Side-chain changes in a minibinder against FabZ

The target was 3-hydroxyacyl-[acyl-carrier-protein] dehydratase FabZ from Enterobacterales.

Target sequence: MPISVSEIMEILPHRYPFLLIDGVISEPAELACGKLIAIKNVTTNDTVVFGEFYPPLLLLESLAQAAGILAHYYLSPMEEGQQCYFASIKNARFYDAVKAGDQLHLDIQFRRQRRTIVSFFGIVRIGEKIVCTSEFMCARQ

Starting binder sequence: MKFFDIDDPDDAELFKLFYRVISKVIEYFNIGPGSEVDLSPNMSLEDQGITKEEYKKAWRNLFGIQ

All structures and binding outcomes here are computed predictions, with no measurements behind them.

1. The binder mutation F3K replaced a loop phenylalanine that rested on target P13 and R15. Predicted binding was stronger than for the starting design, and F3K was kept. The lysine lay against target R15 despite their like charges, so its own contacts did not explain the gain. Shifts elsewhere, such as binder F18 reaching target L58, may have contributed.

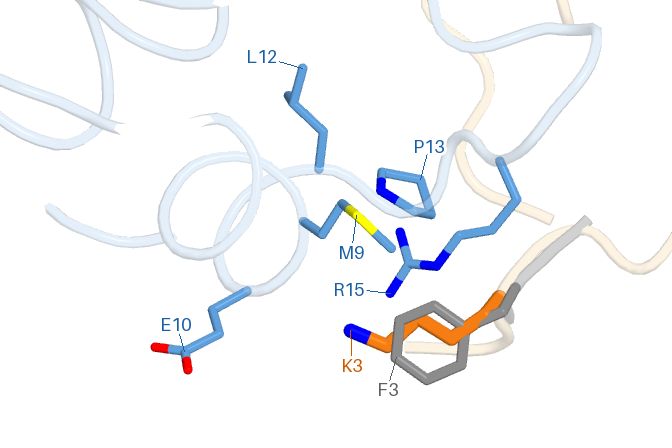
F3K near target P13 and R15, with the old side chain gray, the new one orange and target residues blue. Here and below, any dashes link polar atoms that lie close in one sampled model; only those that persist from model to model count as bonds in the text.

2. V37W enlarged a residue in the binder's strand that shared a backbone hydrogen bond with target A92. Predicted binding was much weaker than for the best design so far, so valine stayed. Tryptophan kept the bond and reached target L57 and L60, but binder D38 lost contact with target K90. The bulky ring probably strained the fit between the paired strands.

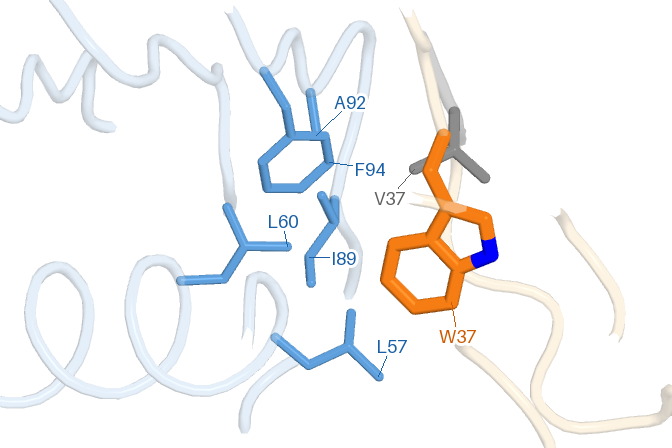
V37W among target L57, L60, I89, A92 and F94.

3. P41A changed a binder loop proline that only grazed target A87. Predicted binding was essentially unchanged, and the mutation was not kept. Alanine, which has the amide hydrogen that proline lacks, formed a backbone hydrogen bond with target A87. Greater loop flexibility may have offset that bond.

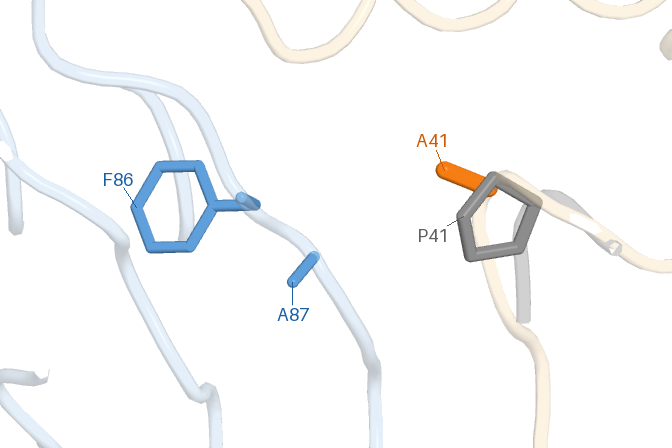
P41A beside target F86 and A87.

4. K2R/L39R altered binder K2, a loop residue brushing target P13, and binder L39, a strand residue that met target I89 through both packing and a backbone hydrogen bond. The pair made predicted binding far weaker and was dropped. The variant could not be placed reliably on the target. A charge in the leucine's hydrophobic surroundings was a plausible cause, although neither mutation was tried alone.

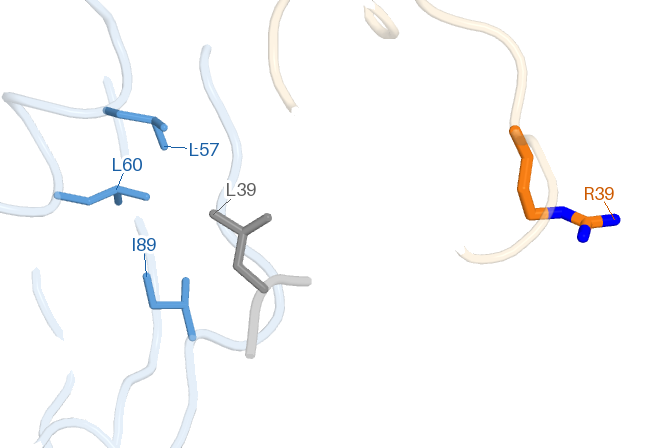
L39R laid onto the earlier design's pose, near target L57, L60 and I89.

5. L39A trimmed the same binder leucine, which lay against target I89, to a methyl side chain. Much weaker predicted binding followed, and leucine was retained. No dependable pose emerged. Since alanine can make the same backbone hydrogen bond, the loss suggested that this position also needed leucine's nonpolar bulk.

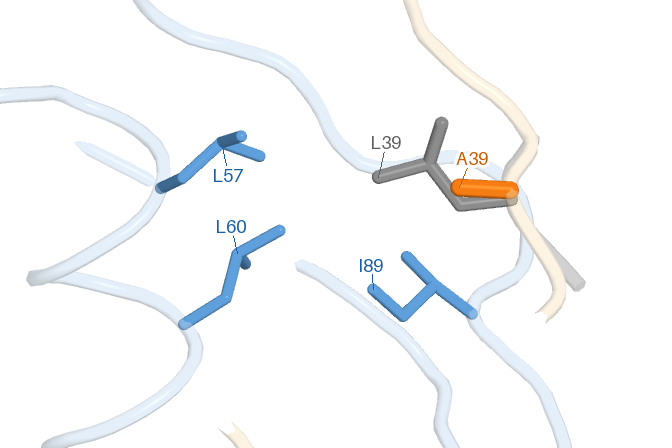
L39A with target L57, L60 and I89.

6. I31V shortened a binder loop residue nestled against target P56 and F94. Predicted binding stayed about level, and isoleucine remained. Valine held both contacts and also touched target L57, so either branched hydrophobic residue seemed to suit this patch.

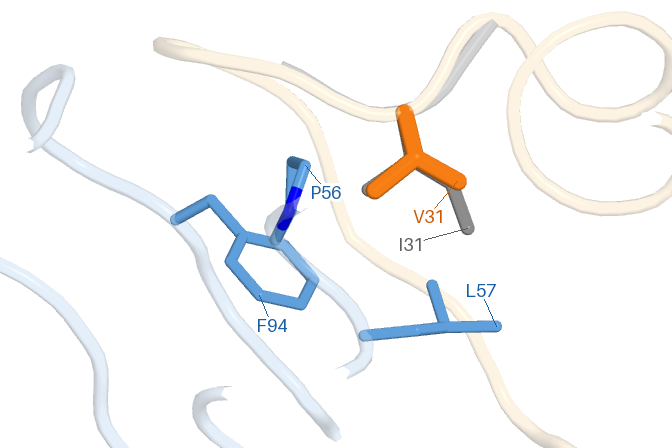
I31V next to target P56, L57 and F94.

7. G34W/L39M changed two binder strand residues: G34, hydrogen-bonded to the backbone of target F94, and L39, the partner of target I89. This variant was far weaker in predicted binding and was set aside. It had no trustworthy pose. Tryptophan may have crowded the glycine site, or methionine may have fitted poorly in place of leucine.

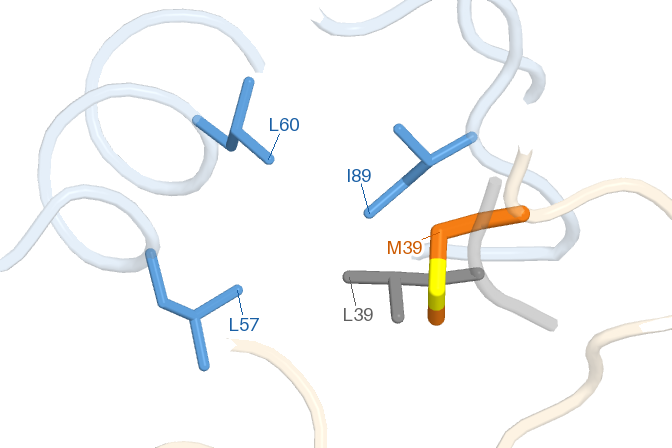
L39M near target L57, L60 and I89.

8. M1N/I6V altered the binder's opening loop, where M1 touched target P13 and I6 touched target P17. Predicted binding weakened, and neither mutation was kept. Neither new residue held a steady target contact, and binder F4 lost its backbone hydrogen bond to target P13 while gaining contact with P17. Offering less hydrophobic surface to the two prolines probably loosened the loop.

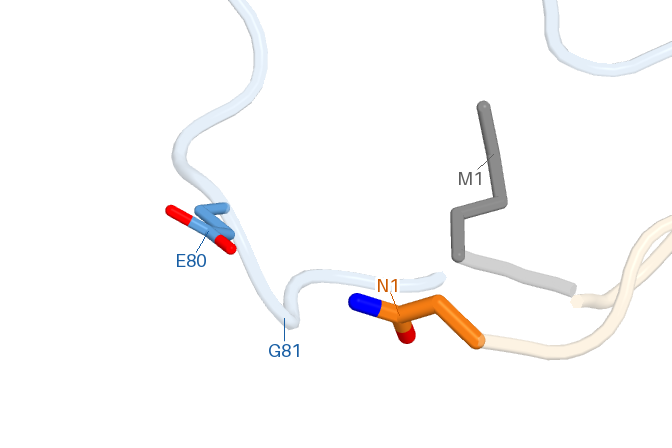
M1N with the old binder laid onto the new pose, showing target E80 and G81.

9. D38S/F63N paired a strand change with one in the binder's second helix. Binder D38 had touched target K90 and hydrogen-bonded to the N91 backbone, while binder F63 lay against target A64, Y85, F86 and C138. Predicted binding hardly moved, and the pair was not adopted. Serine preserved the bond, and asparagine contacted target C84 and Y85. A new hydrogen bond from binder Q66 to target Q83 may have helped compensate for lost packing.

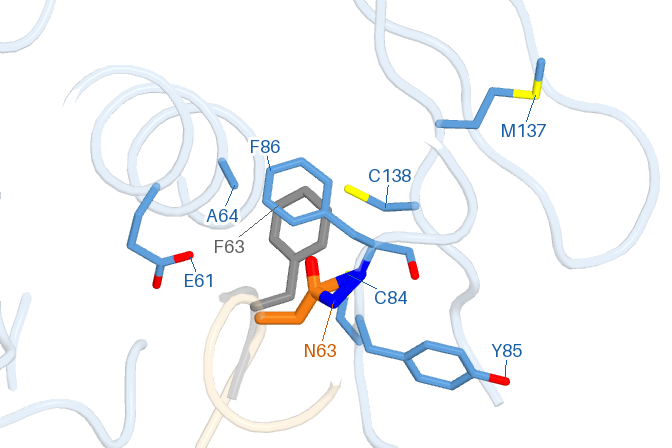
F63N among target A64, C84, Y85, F86 and C138.

10. I6V/F63Q shortened binder I6, which rested on target P17, and removed the binder ring beside target Y85 and F86. With predicted binding about the same, the best design so far stood. Valine still reached target P17 and glutamine met target C84 and Y85, though binder W59 lost its hydrogen bond to the target F86 backbone. In this background, the ring at position 63 appeared dispensable.

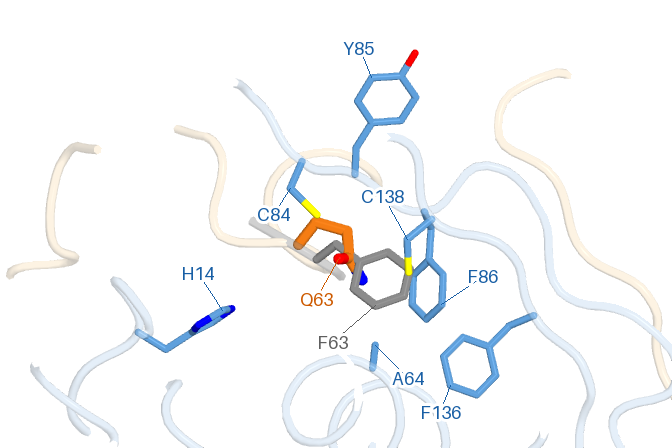
F63Q with target A64, C84, Y85 and F86.

11. K3P/F18V replaced binder K3, which leaned on target R15, and binder F18, a first-helix residue touching target F18 and L58. The result was weaker predicted binding, and both were discarded. Proline scarcely reached target R15, valine kept only target F18, and binder F4 lost its backbone bond to target P13. Either a distorted loop or reduced helix packing could have been responsible.

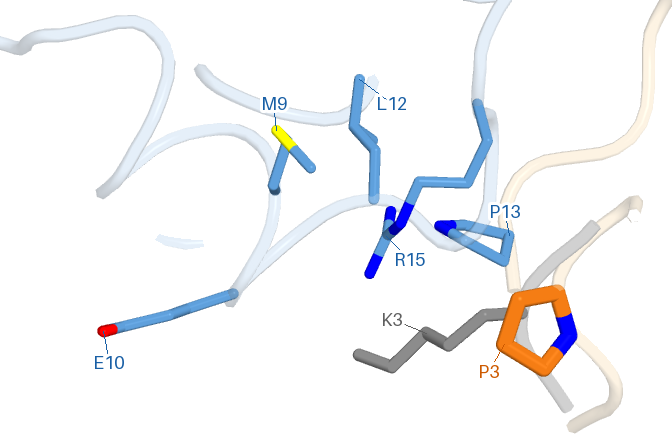
K3P near target P13 and R15.

12. G34V added a branched side chain where the binder's strand paired with the backbone of target F94. Predicted binding became much weaker, so glycine stayed. The complex could not be modelled with confidence. This lone mutation suggested that the site needed glycine's small size or its freedom to adopt unusual backbone angles.

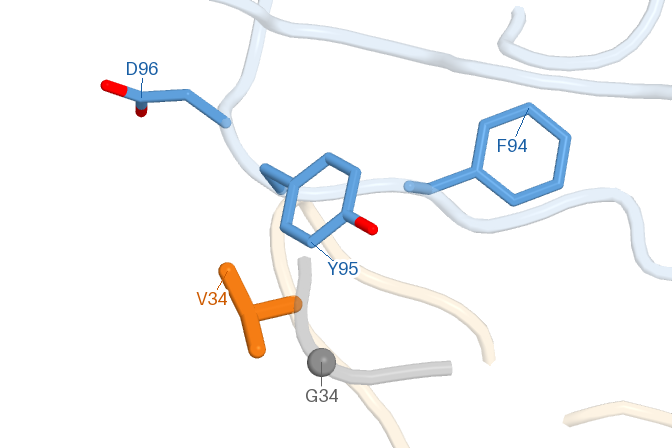
G34V laid onto the earlier design's pose, beside target F94, Y95 and D96.

13. F15A/I65F removed a ring from the binder's first helix, where it touched target P17 and F18, and added one to the binder's tail, where isoleucine touched target Q83 and C84. Predicted binding came out stronger, and both mutations joined F3K. Alanine kept contact with target F18. The new phenylalanine spread across target L12, P13, H14, M78 and C84, and binder F65 and F63 gained backbone hydrogen bonds to target C84 and F86, respectively. A better anchored tail was a likely reason, though the two mutations were not separated.

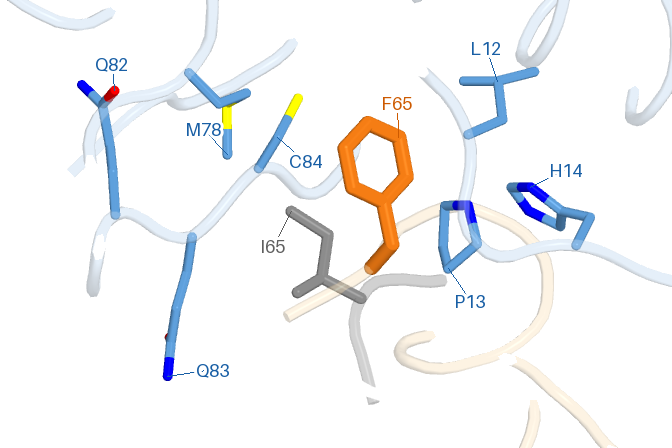
I65F among target L12, P13, H14, M78, Q83 and C84.

14. G34Y/V37N changed the binder strand residues whose backbones bonded to target F94 and A92. Far weaker predicted binding ruled the pair out. No reliable pose was available to inspect. The loss fitted the earlier glycine replacements, but asparagine, a poorer strand former than valine, may have added to it.

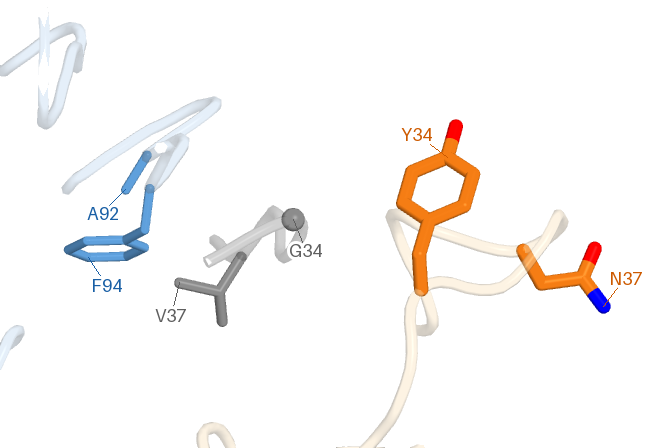
G34Y/V37N laid onto the earlier design's pose, with target A92 and F94.

15. A15E/F18V altered two residues of the binder's first helix that both contacted target F18. Predicted binding was weaker, and the pair was left behind. Both new residues still touched that ring, and glutamate also reached target P17, but binder F4 again lost its backbone bond to target P13. A charge on this nonpolar patch may have been costly, as may valine's low helix propensity.

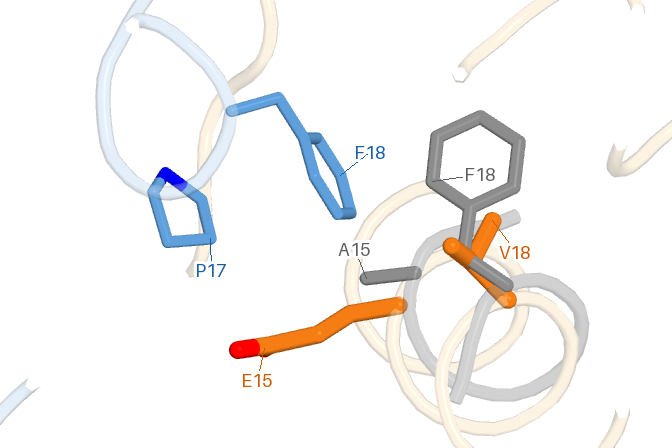
A15E/F18V facing target P17 and F18.

16. I31W/F63V enlarged binder I31, beside target P56 and F94, and shrank binder F63, which by then touched target L57, L60, E61, F86 and I89. The variant was rejected for much weaker predicted binding. Tryptophan kept its site's contacts, but binder I26 came away from target P56 and L57. Valine touched target Y85 and F86, and its backbone bonded to target H14 instead of F86. Crowding at position 31 and lost packing at 63 were both plausible causes.

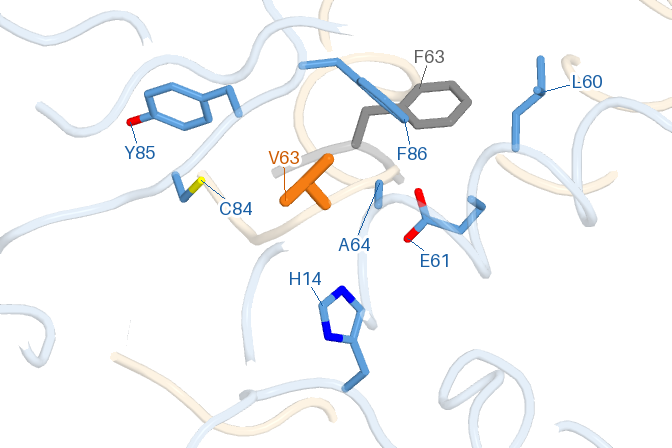
F63V near target H14, L60, E61, Y85 and F86.

17. F18T/Q66N replaced the binder's helix residue F18, which lay on target F18, and its terminal Q66, which touched target Q83. Predicted binding strengthened, and both were carried forward. Threonine still contacted target F18, while asparagine only skimmed target M78, Q82 and Q83. These contacts offered no clear explanation. A small resettling may have helped, since binder M1 gained target I11 and binder F4 and Y19 gained target P17.

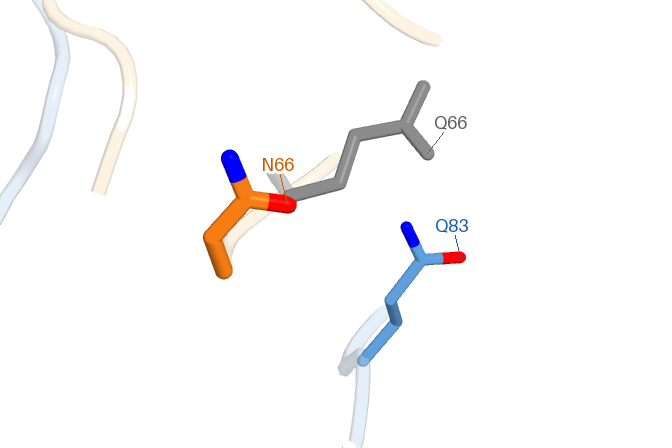
Q66N beside target Q83.

18. L39V/P41L changed binder L39, backbone-bonded to target I89, and binder P41, which now rested on target A87. Predicted binding was far weaker, and neither mutation was kept. Valine preserved the bond, but the new leucine made little contact with target A87, and the distant binder M1 lost target I11 and L12. Shortening residue 39 may have unsettled the fit, in line with L39A, although P41L could share the blame.

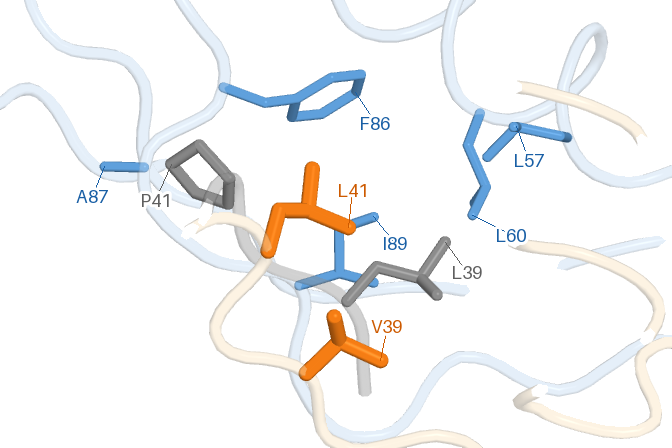
L39V/P41L with target L57, L60, F86, A87 and I89.

The best design overall came from trial 17 and carried F3K/F15A/F18T/I65F/Q66N. Its predicted binding was much stronger than the starting design's, and its interface was modelled with confidence.

Final binder sequence: MKKFDIDDPDDAELAKLTYRVISKVIEYFNIGPGSEVDLSPNMSLEDQGITKEEYKKAWRNLFGFN

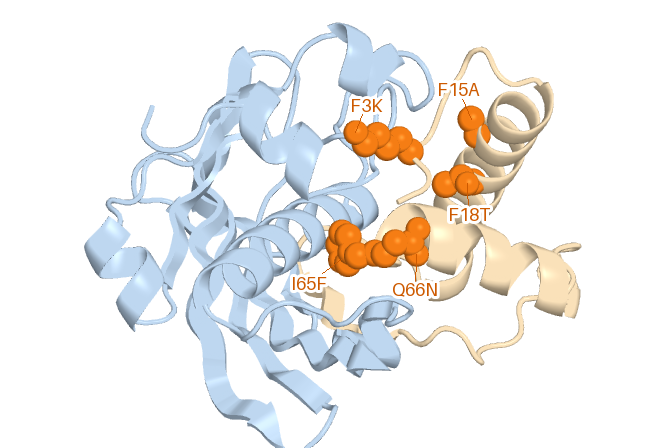
The whole final complex, with the target pale blue, the binder pale orange and side chains that differ from the start as orange spheres.

The predictions favored a binder whose residues 34 to 39 paired, backbone to backbone, with the target from I89 to F94. That strand did best with glycine at 34, compact valine at 37 and leucine at 39. Every variant that changed one of these had much weaker predicted binding, including the single mutations G34V, V37W and L39A.

Around the strand, the favored contacts were largely hydrophobic. Binder Y19, I22, V25 and I26, which were never varied, covered the patch around target F50 and L57, and binder position 31 accepted isoleucine or valine. Phenylalanine at binder 65, near target H14 and C84, was favored together with alanine at 15, as was threonine at binder 18 together with asparagine at 66. Lysine was preferred to phenylalanine at binder 3. Binder position 63 tolerated polar amides, though these were tried only before F65 was present.

Besides changes at 34, 37 and 39, the predictions argued against I31W/F63V and against M1N/I6V, K3P/F18V and A15E/F18V. Those last three pairs all broke the backbone hydrogen bond between binder F4 and target P13, which suggested that the opening loop was worth keeping in place.